# Shaping a nanobody against MraZ

MraZ is a bacterial transcriptional regulator, and this one comes from Bacteroidota. The site spans a strand near its N-terminus and the neighboring strands, loops and helices.

Target sequence: MYQLLGEYPCKIDAKGRLRLPSGLIDQLPSDERDLFVINRGFEGCLNLYPKKVWDEKTVQINKLNEFDLNSRRFKRAFLNGASHLKKDGADRVNLPNGLLEFAGIKGEAVLAAVNDRVEIWSKEQWKSQMEIDPAEFAKLAQATLGNAGKEGSETAPPMT

Starting nanobody: EVQLVESGGGVVQPGGSLRLSCAASGFTLSDGSTYWYRQAAGIERELIASIGIFGRTRYVDSVKGRFTISRDNSENTMYLQMNSLRAEDTGLYYCAANILEDDDPDGQKDYWGQGTLVTVSS

Co-folded model of the target and the binder:
């Protein structure tokens, strides 16, 4: 399992194409740089997975109890609307229009690496995620810096 | 011309501290995402810390709690404060930036510094 890092401003052209930043691609193993899967995120973003990461998660998801209603709902949400993407020779992937509409992405996006996947946000919605009330923002900053009052420090933020 | 210039590298004993600087010219650091990478001999360059366009900092686990990335917008300079240095921190440290450009058909441009050497040895 690799740890992807960084935030990358990107443009999406009128045909829905996005050039993946070289700094992001270079963090992937050389045999995992060309094939991806994209689906809807739970907070109005998109999730972009390297194909091998997607396949591993799919194995885990297919083991969920099909008689449990919440497990069936999650499986449907995760798989429904997912699209396979192939990076071209100019490092571009073509994002489905339906997913761009879901995420409210028109021309500018932020790619935010989260462990083994990348979240794709509209620039406006990404700014809103960063604009929380001052007390909550101070709490996030303190947890990041590992300051005094260390109960709850190093707790991971919620995963999407 | 766009330029990133690192400084502050040197030789330090284990447990010591160094502060690296990255001065930018030709663009404003706060207009994009900025990063510190390191490269040990014979190993691929790794991203170790970043500041996003809205100021969010991120670190790899191996440096979290020991390294602090920061940016001084009035000096157009990014810093990496490195504390509790270990032998495995030895390497070339690069700063980098990713900036959107209006006239670029790809919409973004990567900029790299030349690197500053950090050696941690007893």
């Amino acid at each position: 399992m690799y740890q992807l890092l960084g935030e990358y401003p990107c443009k999406i052209d009128a045909k829905g194409r996005l050039r993946l930043p070289s700094g992001l691609i270079d963090q992937l193993p050389s045999d995992e740089r060309d094939l991806f899967v994209i689906n809807r995120g739970f907070e109005g973003c998109l999730n972009l997975y390297p194909k091998k990461v997607w396949d591993e998660k799919t194995v885990q998801i297919n083991k969920l109890n099909e008689f449990d209603l919440n497990s069936r709902r999650f499986k449907r949400a995760f798989l429904n609307g997912a699209s396979h993407l192939k990076k071209d020779g100019a490092d571009r992937v073509n994002l489905p229009n339906g997913l761009l509409e879901f995420a409210g992405i028109k021309g500018e996006a932020v790619l935010a690496a989260v462990n083994d996947r990348v979240e794709i946000w509209s620039k406006e919605q990404w700014k809103s995620q960063m604009e929380i009330d001052p007390a909550e923002f101070a709490k996030l900053a303190q947890a990041t810096l590992g300051n005094a009052g260390k109960e709850g420090s190093e707790t991971a933020p919620p995963m999407t | 011309e766009v330029q990133l210039v690192e400084s502050g590298g040197g030789v330090v004993q284990p447990g010591g501290s160094l502060r690296l600087s990255c001065a930018a010219s030709g663009f404003t650091l706060s207009d994009g995402s900025t990063y510190w990478y390191r490269q040990a001999a014979g190993i691929e360059r790794e991203l170790i810390a970043s500041i996003g366009i809205f100021g969010r900092t991120r670190y790899v686990d191996s440096v979290k709690g020991r390294f602090t990335i920061s940016r001084d917008n009035s000096e157009n300079t990014m810093y990496l404060q490195m504390n509790s240095l270990r032998a495995e921190d030895t390497g070339l440290y690069y700063c980098a930036a990713n900036i959107l450009e209006d006239d670029d058909p790809d919409g973004q441009k990567d900029y790299w510094g030349q690197g500053t050497l950090v050696t941690v040895s007893s």

Structures and outcomes alike come from computer predictions, not measurements. Numbering is sequential along each chain, with no antibody scheme. Each mutant is built on, and compared with, the best design so far.

## 1. Arg56→Phe

The Arg56→Phe mutant loses predicted affinity. In CDR2, the arginine rests against the target's Trp126 and Met130. A rigid, uncharged ring may suit this spot less well, though no reliable pose emerges to confirm it.

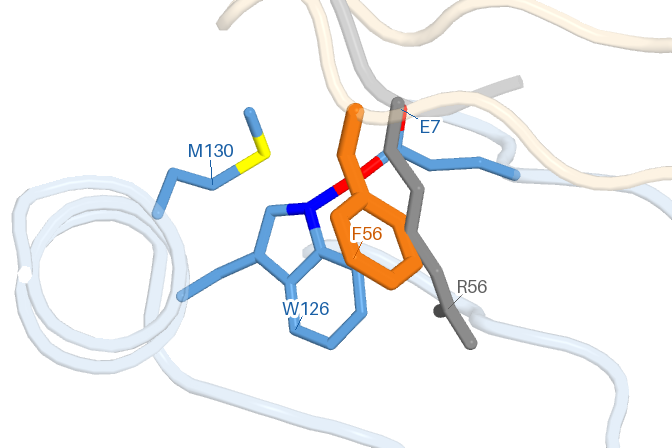
Arg56→Phe, with the old side chain gray, the new one orange, and target Glu7, Trp126 and Met130 blue. Throughout, dashed lines are the polar contacts of just the one model drawn; a bond that most other predictions lack is treated as absent in the text.

## 2. Gln108→Asp + Asp110→Thr

With Gln108→Asp + Asp110→Thr, predicted binding suffers. In CDR3, Gln108 hydrogen-bonds to target Arg19, and Asp110 to target Ser22. The mutant's placement is uncertain, and either replacement could be responsible.

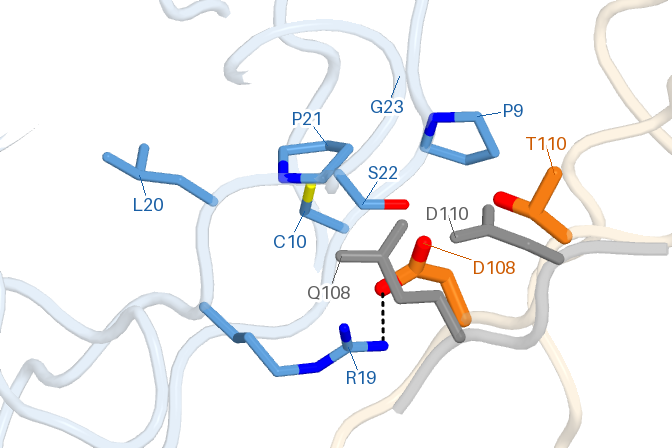
Gln108→Asp + Asp110→Thr beside target Arg19, Pro21 and Ser22.

## 3. Ser33→Asn + Gly52→Tyr

Owing to Ser33→Asn + Gly52→Tyr, the modelled complex weakens greatly. CDR1's Ser33 hydrogen-bonds to the backbone of target Glu7, a residue that CDR2's Gly52 just grazes. Larger side chains may crowd the strand, but their positions are unresolved.

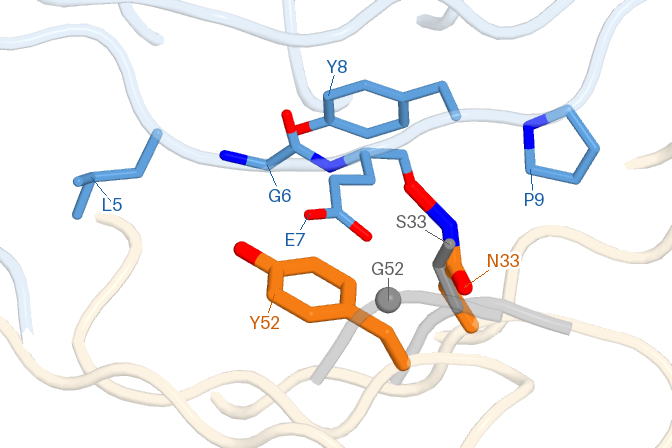
Ser33→Asn + Gly52→Tyr near target Gly6, Glu7 and Tyr8.

## 4. Tyr59→Arg + Glu101→Lys

The Tyr59→Arg + Glu101→Lys mutant is predicted to lose affinity. CDR2's Tyr59 only brushes target Leu5, while CDR3's Glu101 bonds through its backbone to target Lys11. Positive charge may be unwelcome near that lysine, though there is no dependable structure to check.

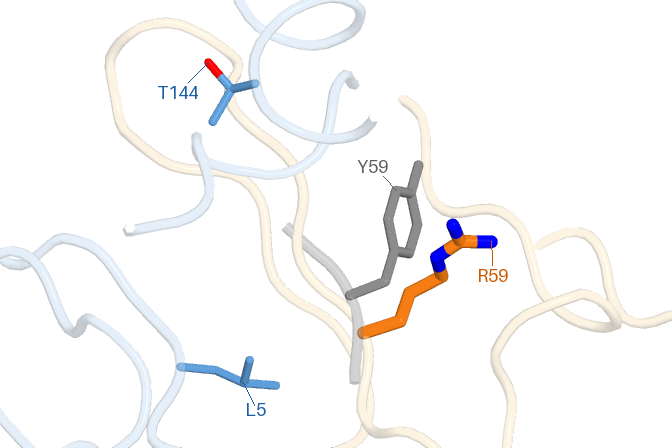
Tyr59→Arg with target Leu5 and Thr144.

## 5. Phe54→Asp + Gln108→Tyr

With Phe54→Asp + Gln108→Tyr, computed binding suffers, and no clear pose forms. CDR2's Phe54 nestles among target Lys123, Trp126, Lys127 and Met130, where aspartate would offer little nonpolar surface. Gln108's bonds to target Arg19 are also at stake.

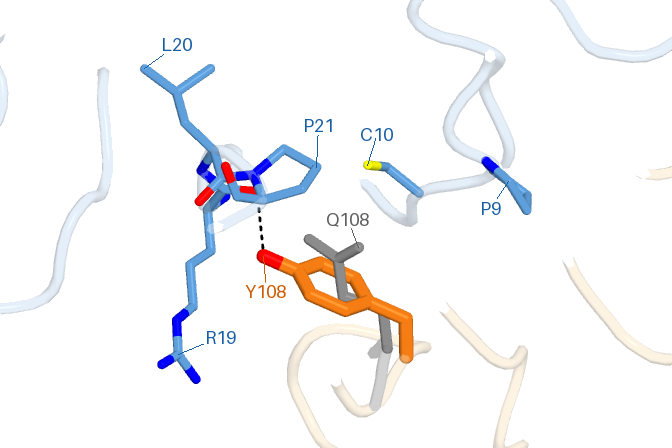
Gln108→Tyr near target Cys10, Arg19 and Pro21.

## 6. Arg58→Gln + Asn98→Gln

Owing to Arg58→Gln + Asn98→Gln, the predicted complex strengthens greatly, making this the best design so far. CDR2's position 58 trades a hydrogen bond to the target backbone at Ala113 for one at Gly6.

In CDR3, Asn98 scarcely reaches target Pro9 and Pro21. Glutamine, one carbon longer, packs against both and Tyr8, and hydrogen-bonds to Pro9's backbone. A closer grip on the strand plausibly explains the gain, though neither replacement is tested alone.

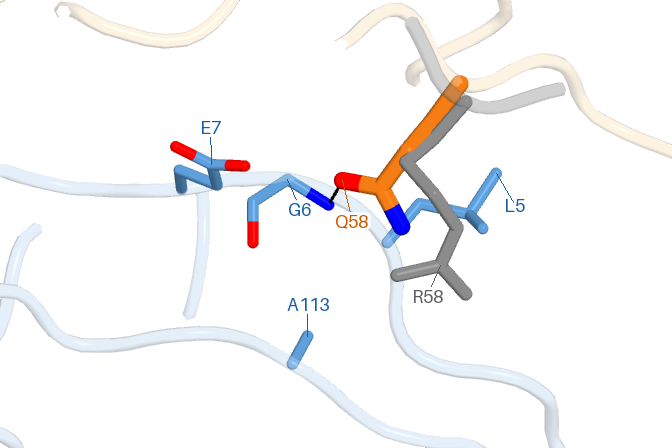
Arg58→Gln with target Leu5, Gly6 and Ala113.

## 7. Arg56→Ile + Glu101→Arg

The Arg56→Ile + Glu101→Arg mutant loses predicted affinity. Arg56 now forms a salt bridge with target Glu7 besides touching Trp126 and Met130; isoleucine keeps only Met130. Position 101 loses its bond to target Lys11, and new framework contacts with target Gly23 and Asp26 apparently cannot compensate.

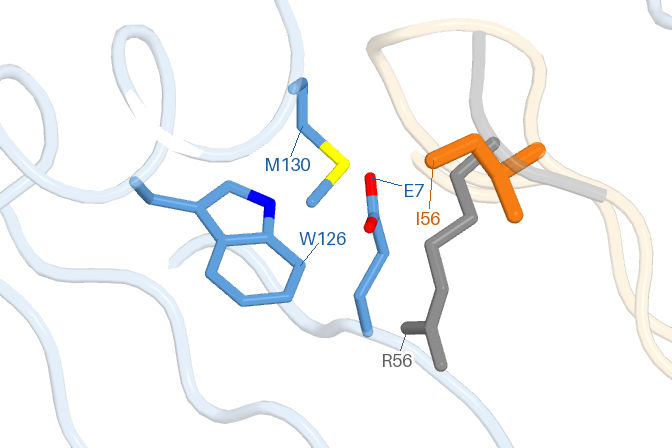
Arg56→Ile beside target Glu7, Trp126 and Met130.

## 8. Tyr35→Trp + Gln98→Val

With Tyr35→Trp + Gln98→Val, modelled binding suffers. Both new side chains still lie against target Tyr8, but hydrogen bonds to the target backbone vanish, from CDR1's position 35 to Glu7 and from position 98 to Pro9. Packing alone seems a poor substitute.

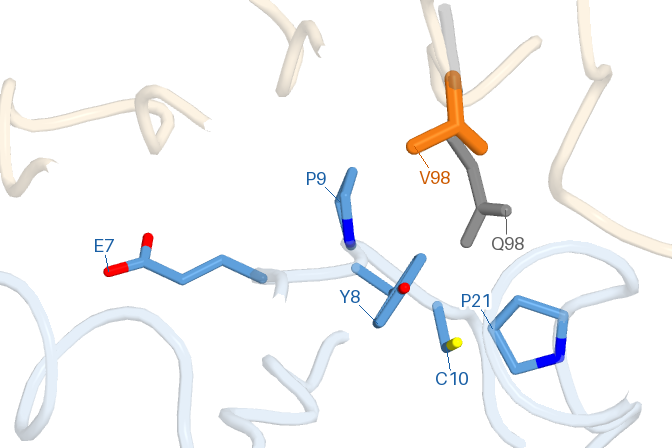
Gln98→Val with target Tyr8, Pro9 and Pro21.

## 9. Phe54→Asp + Gln108→Tyr

When Phe54→Asp + Gln108→Tyr recurs on the newer design, the computed complex weakens sharply. The pair removes the ring against target Trp126 and Met130, plus an amide bonded to the target backbone at Lys11 and Arg19. The mutant cannot be placed reliably.

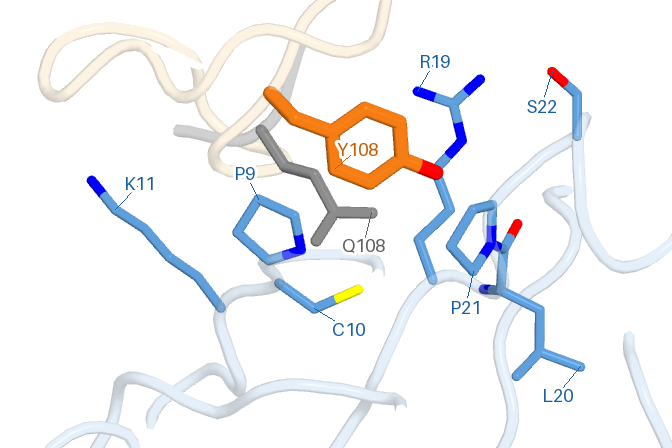
Gln108→Tyr beside target Cys10, Lys11 and Arg19.

## 10. Gly52→Asp + Asp102→Ala

The Gly52→Asp + Asp102→Ala mutant shows a large loss of predicted affinity, with no settled pose. Aspartate at 52 could crowd or repel target Glu7, while alanine cannot keep the salt bridge between CDR3's Asp102 and target Lys11.

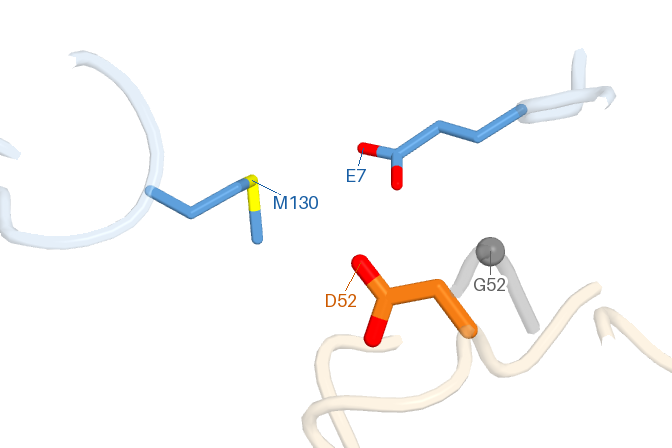
Gly52→Asp near target Glu7 and Met130.

## 11. Ser33→Ala

With Ser33→Ala, predicted binding suffers. Removing the hydroxyl removes the hydrogen bond to target Glu7's backbone, leaving only glancing contact, and some CDR3 packing slips too. This single replacement suggests that the small polar anchor matters.

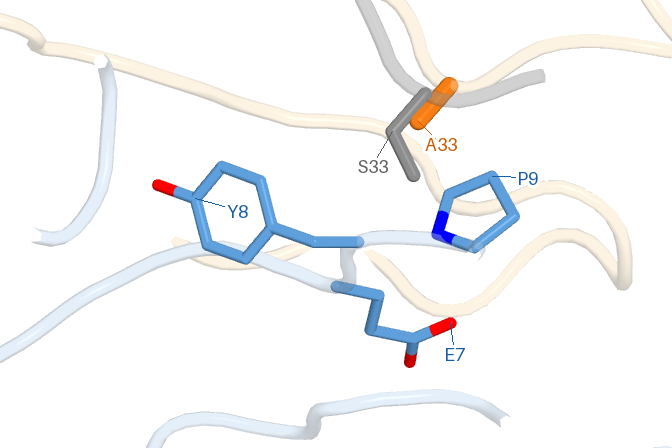
Ser33→Ala with target Glu7, Tyr8 and Pro9.

## 12. Ser33→Asn + Tyr59→Lys

Owing to Ser33→Asn + Tyr59→Lys, the modelled complex weakens. Asparagine keeps the bond to target Glu7's backbone and adds packing, but the binder's Tyr35 loses its own bond there, perhaps displaced by the larger neighbor. Position 59 still only skims target Leu5.

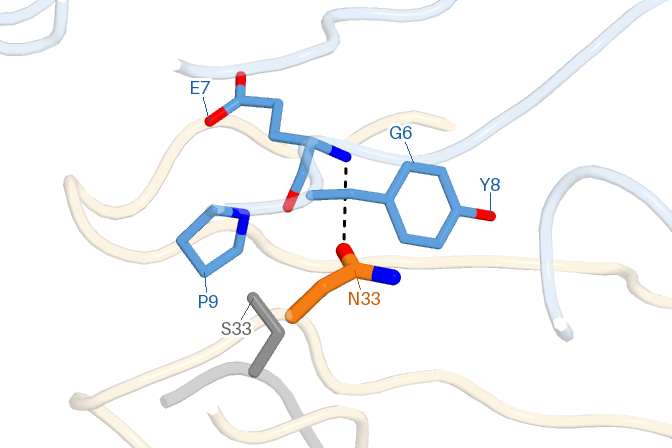
Ser33→Asn beside target Gly6, Glu7 and Tyr8.

## 13. Lys109→Ser + Asp110→Glu

The Lys109→Ser + Asp110→Glu mutant gains predicted affinity and becomes the best design so far. Position 110 gives up a salt bridge with target Arg19, but the longer glutamate hydrogen-bonds to target Ser22 and the backbones of Ser22 and Gly23. Framework Tyr37 also bonds to that glycine.

Ser109 makes no lasting contact, though removing a lysine near target Arg19 may ease repulsion. Either replacement could contribute.

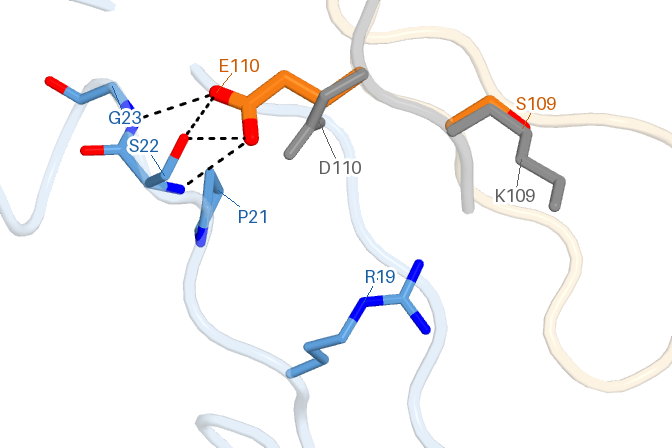
Lys109→Ser + Asp110→Glu with target Arg19, Ser22 and Gly23.

## 14. Arg56→Val + Gln98→Glu

With Arg56→Val + Gln98→Glu, computed binding suffers badly, and the pose becomes uncertain. Valine cannot form Arg56's salt bridge with target Glu7. Glutamate cannot donate Gln98's hydrogen bond to target Pro9, and may bury a charge among nonpolar rings.

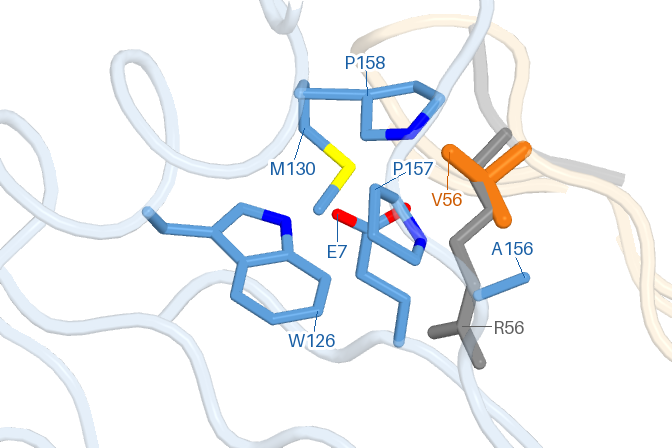
Arg56→Val near target Glu7, Trp126 and Met130.

## 15. Thr57→Gln

After Thr57→Gln, the predicted complex stays about as strong as before. Neither side chain at this CDR2 position holds steady contact with the target, which probably explains the tolerance. Threonine stays.

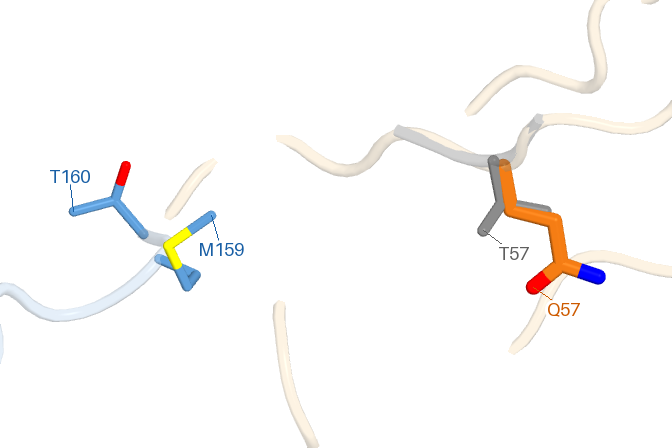
Thr57→Gln with target Met159 and Thr160.

## 16. Tyr59→Thr + Glu110→Asp

The Tyr59→Thr + Glu110→Asp mutant is expected to lose affinity. The shorter aspartate still bonds to target Ser22's side chain but misses the backbones of Ser22 and Gly23. Reach seems to matter, although position 59, still marginal against target Leu5, may share the cost.

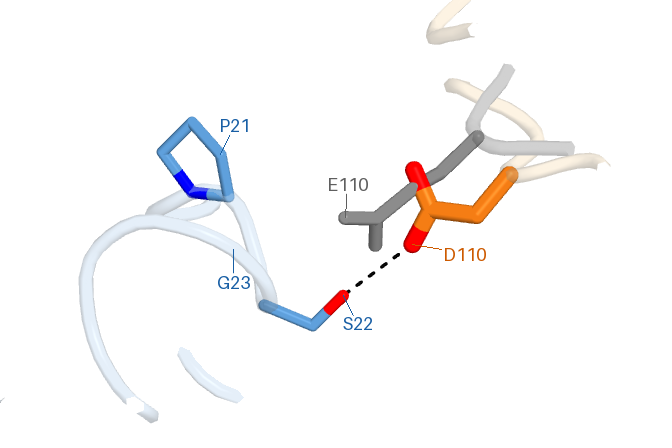
Glu110→Asp beside target Pro21, Ser22 and Gly23.

## 17. Gln108→Tyr

With Gln108→Tyr alone, predicted binding improves, and the replacement is carried forward. Tyrosine drops the bond to target Lys11 but keeps the packing against Cys10 and Arg19 and a bond to Arg19's backbone. Among several shifts elsewhere, the binder's Glu110 gains a salt bridge with that arginine.

A broad ring may fit this surface better. The result also points to Phe54→Asp as the liability in mutants 5 and 9, although their backgrounds differ.

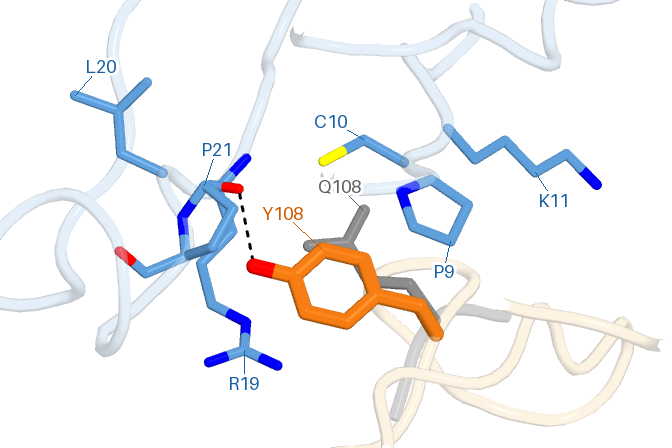
Gln108→Tyr with target Cys10, Lys11 and Arg19.

## 18. Arg56→Lys

After Arg56→Lys, the modelled complex is about as strong as before, and arginine stays. Lysine lies against target Glu7 and Met130, without the salt bridge or the Trp126 contact. A long, positive side chain may matter more than those particular contacts.

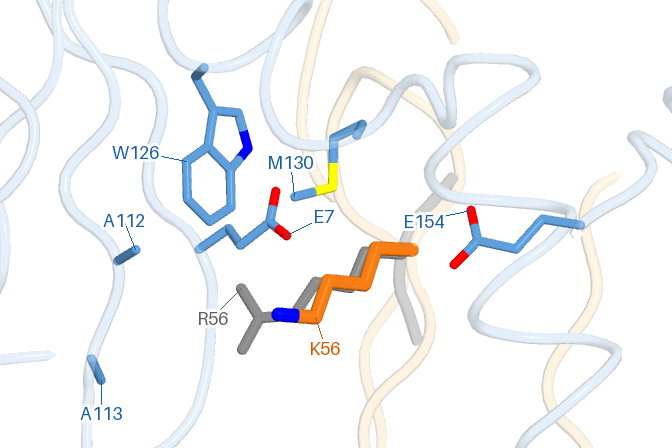
Arg56→Lys near target Glu7, Trp126 and Met130.

## The final design

Mutant 17 is the best overall, predicted to bind far better than the starting nanobody. It carries Arg58→Gln + Asn98→Gln + Gln108→Tyr + Lys109→Ser + Asp110→Glu.

Final sequence: EVQLVESGGGVVQPGGSLRLSCAASGFTLSDGSTYWYRQAAGIERELIASIGIFGRTQYVDSVKGRFTISRDNSENTMYLQMNSLRAEDTGLYYCAAQILEDDDPDGYSEYWGQGTLVTVSS

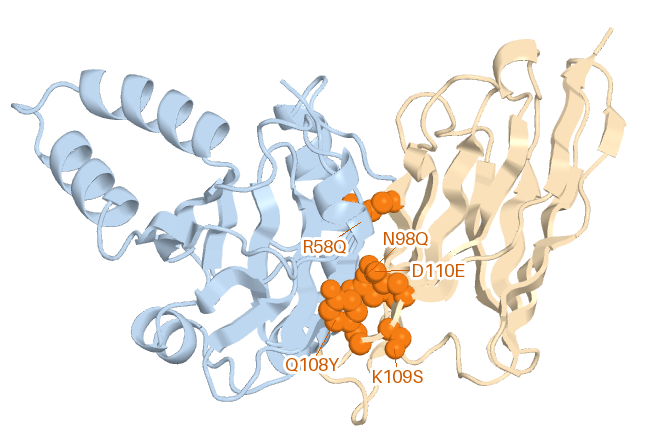
The final complex, with the target pale blue, the binder pale orange, and side chains that differ from the start as orange spheres.

## What MraZ wants from a binder

The predictions favor neutral hydrogen-bonding side chains along the target backbone from Gly6 to Pro9, supplied by the binder's Ser33, Tyr35, Gln58 and Gln98. Against target Trp126 and Met130, they favor the nonpolar ring of Phe54 and a long, positive residue at 56.

Around target Arg19, the favored CDR3 offers the ring of Tyr108 and the acids Asp106 and Glu110, the latter long enough to reach target Ser22's backbone.

The predictions argue against removing the hydroxyl at binder position 33 or placing phenylalanine at 56. Paired replacements suggest, less firmly, avoiding bulk at 52, acids at 54 or 98, positive charge at 101, and side chains that keep their packing but give up bonds to the target backbone.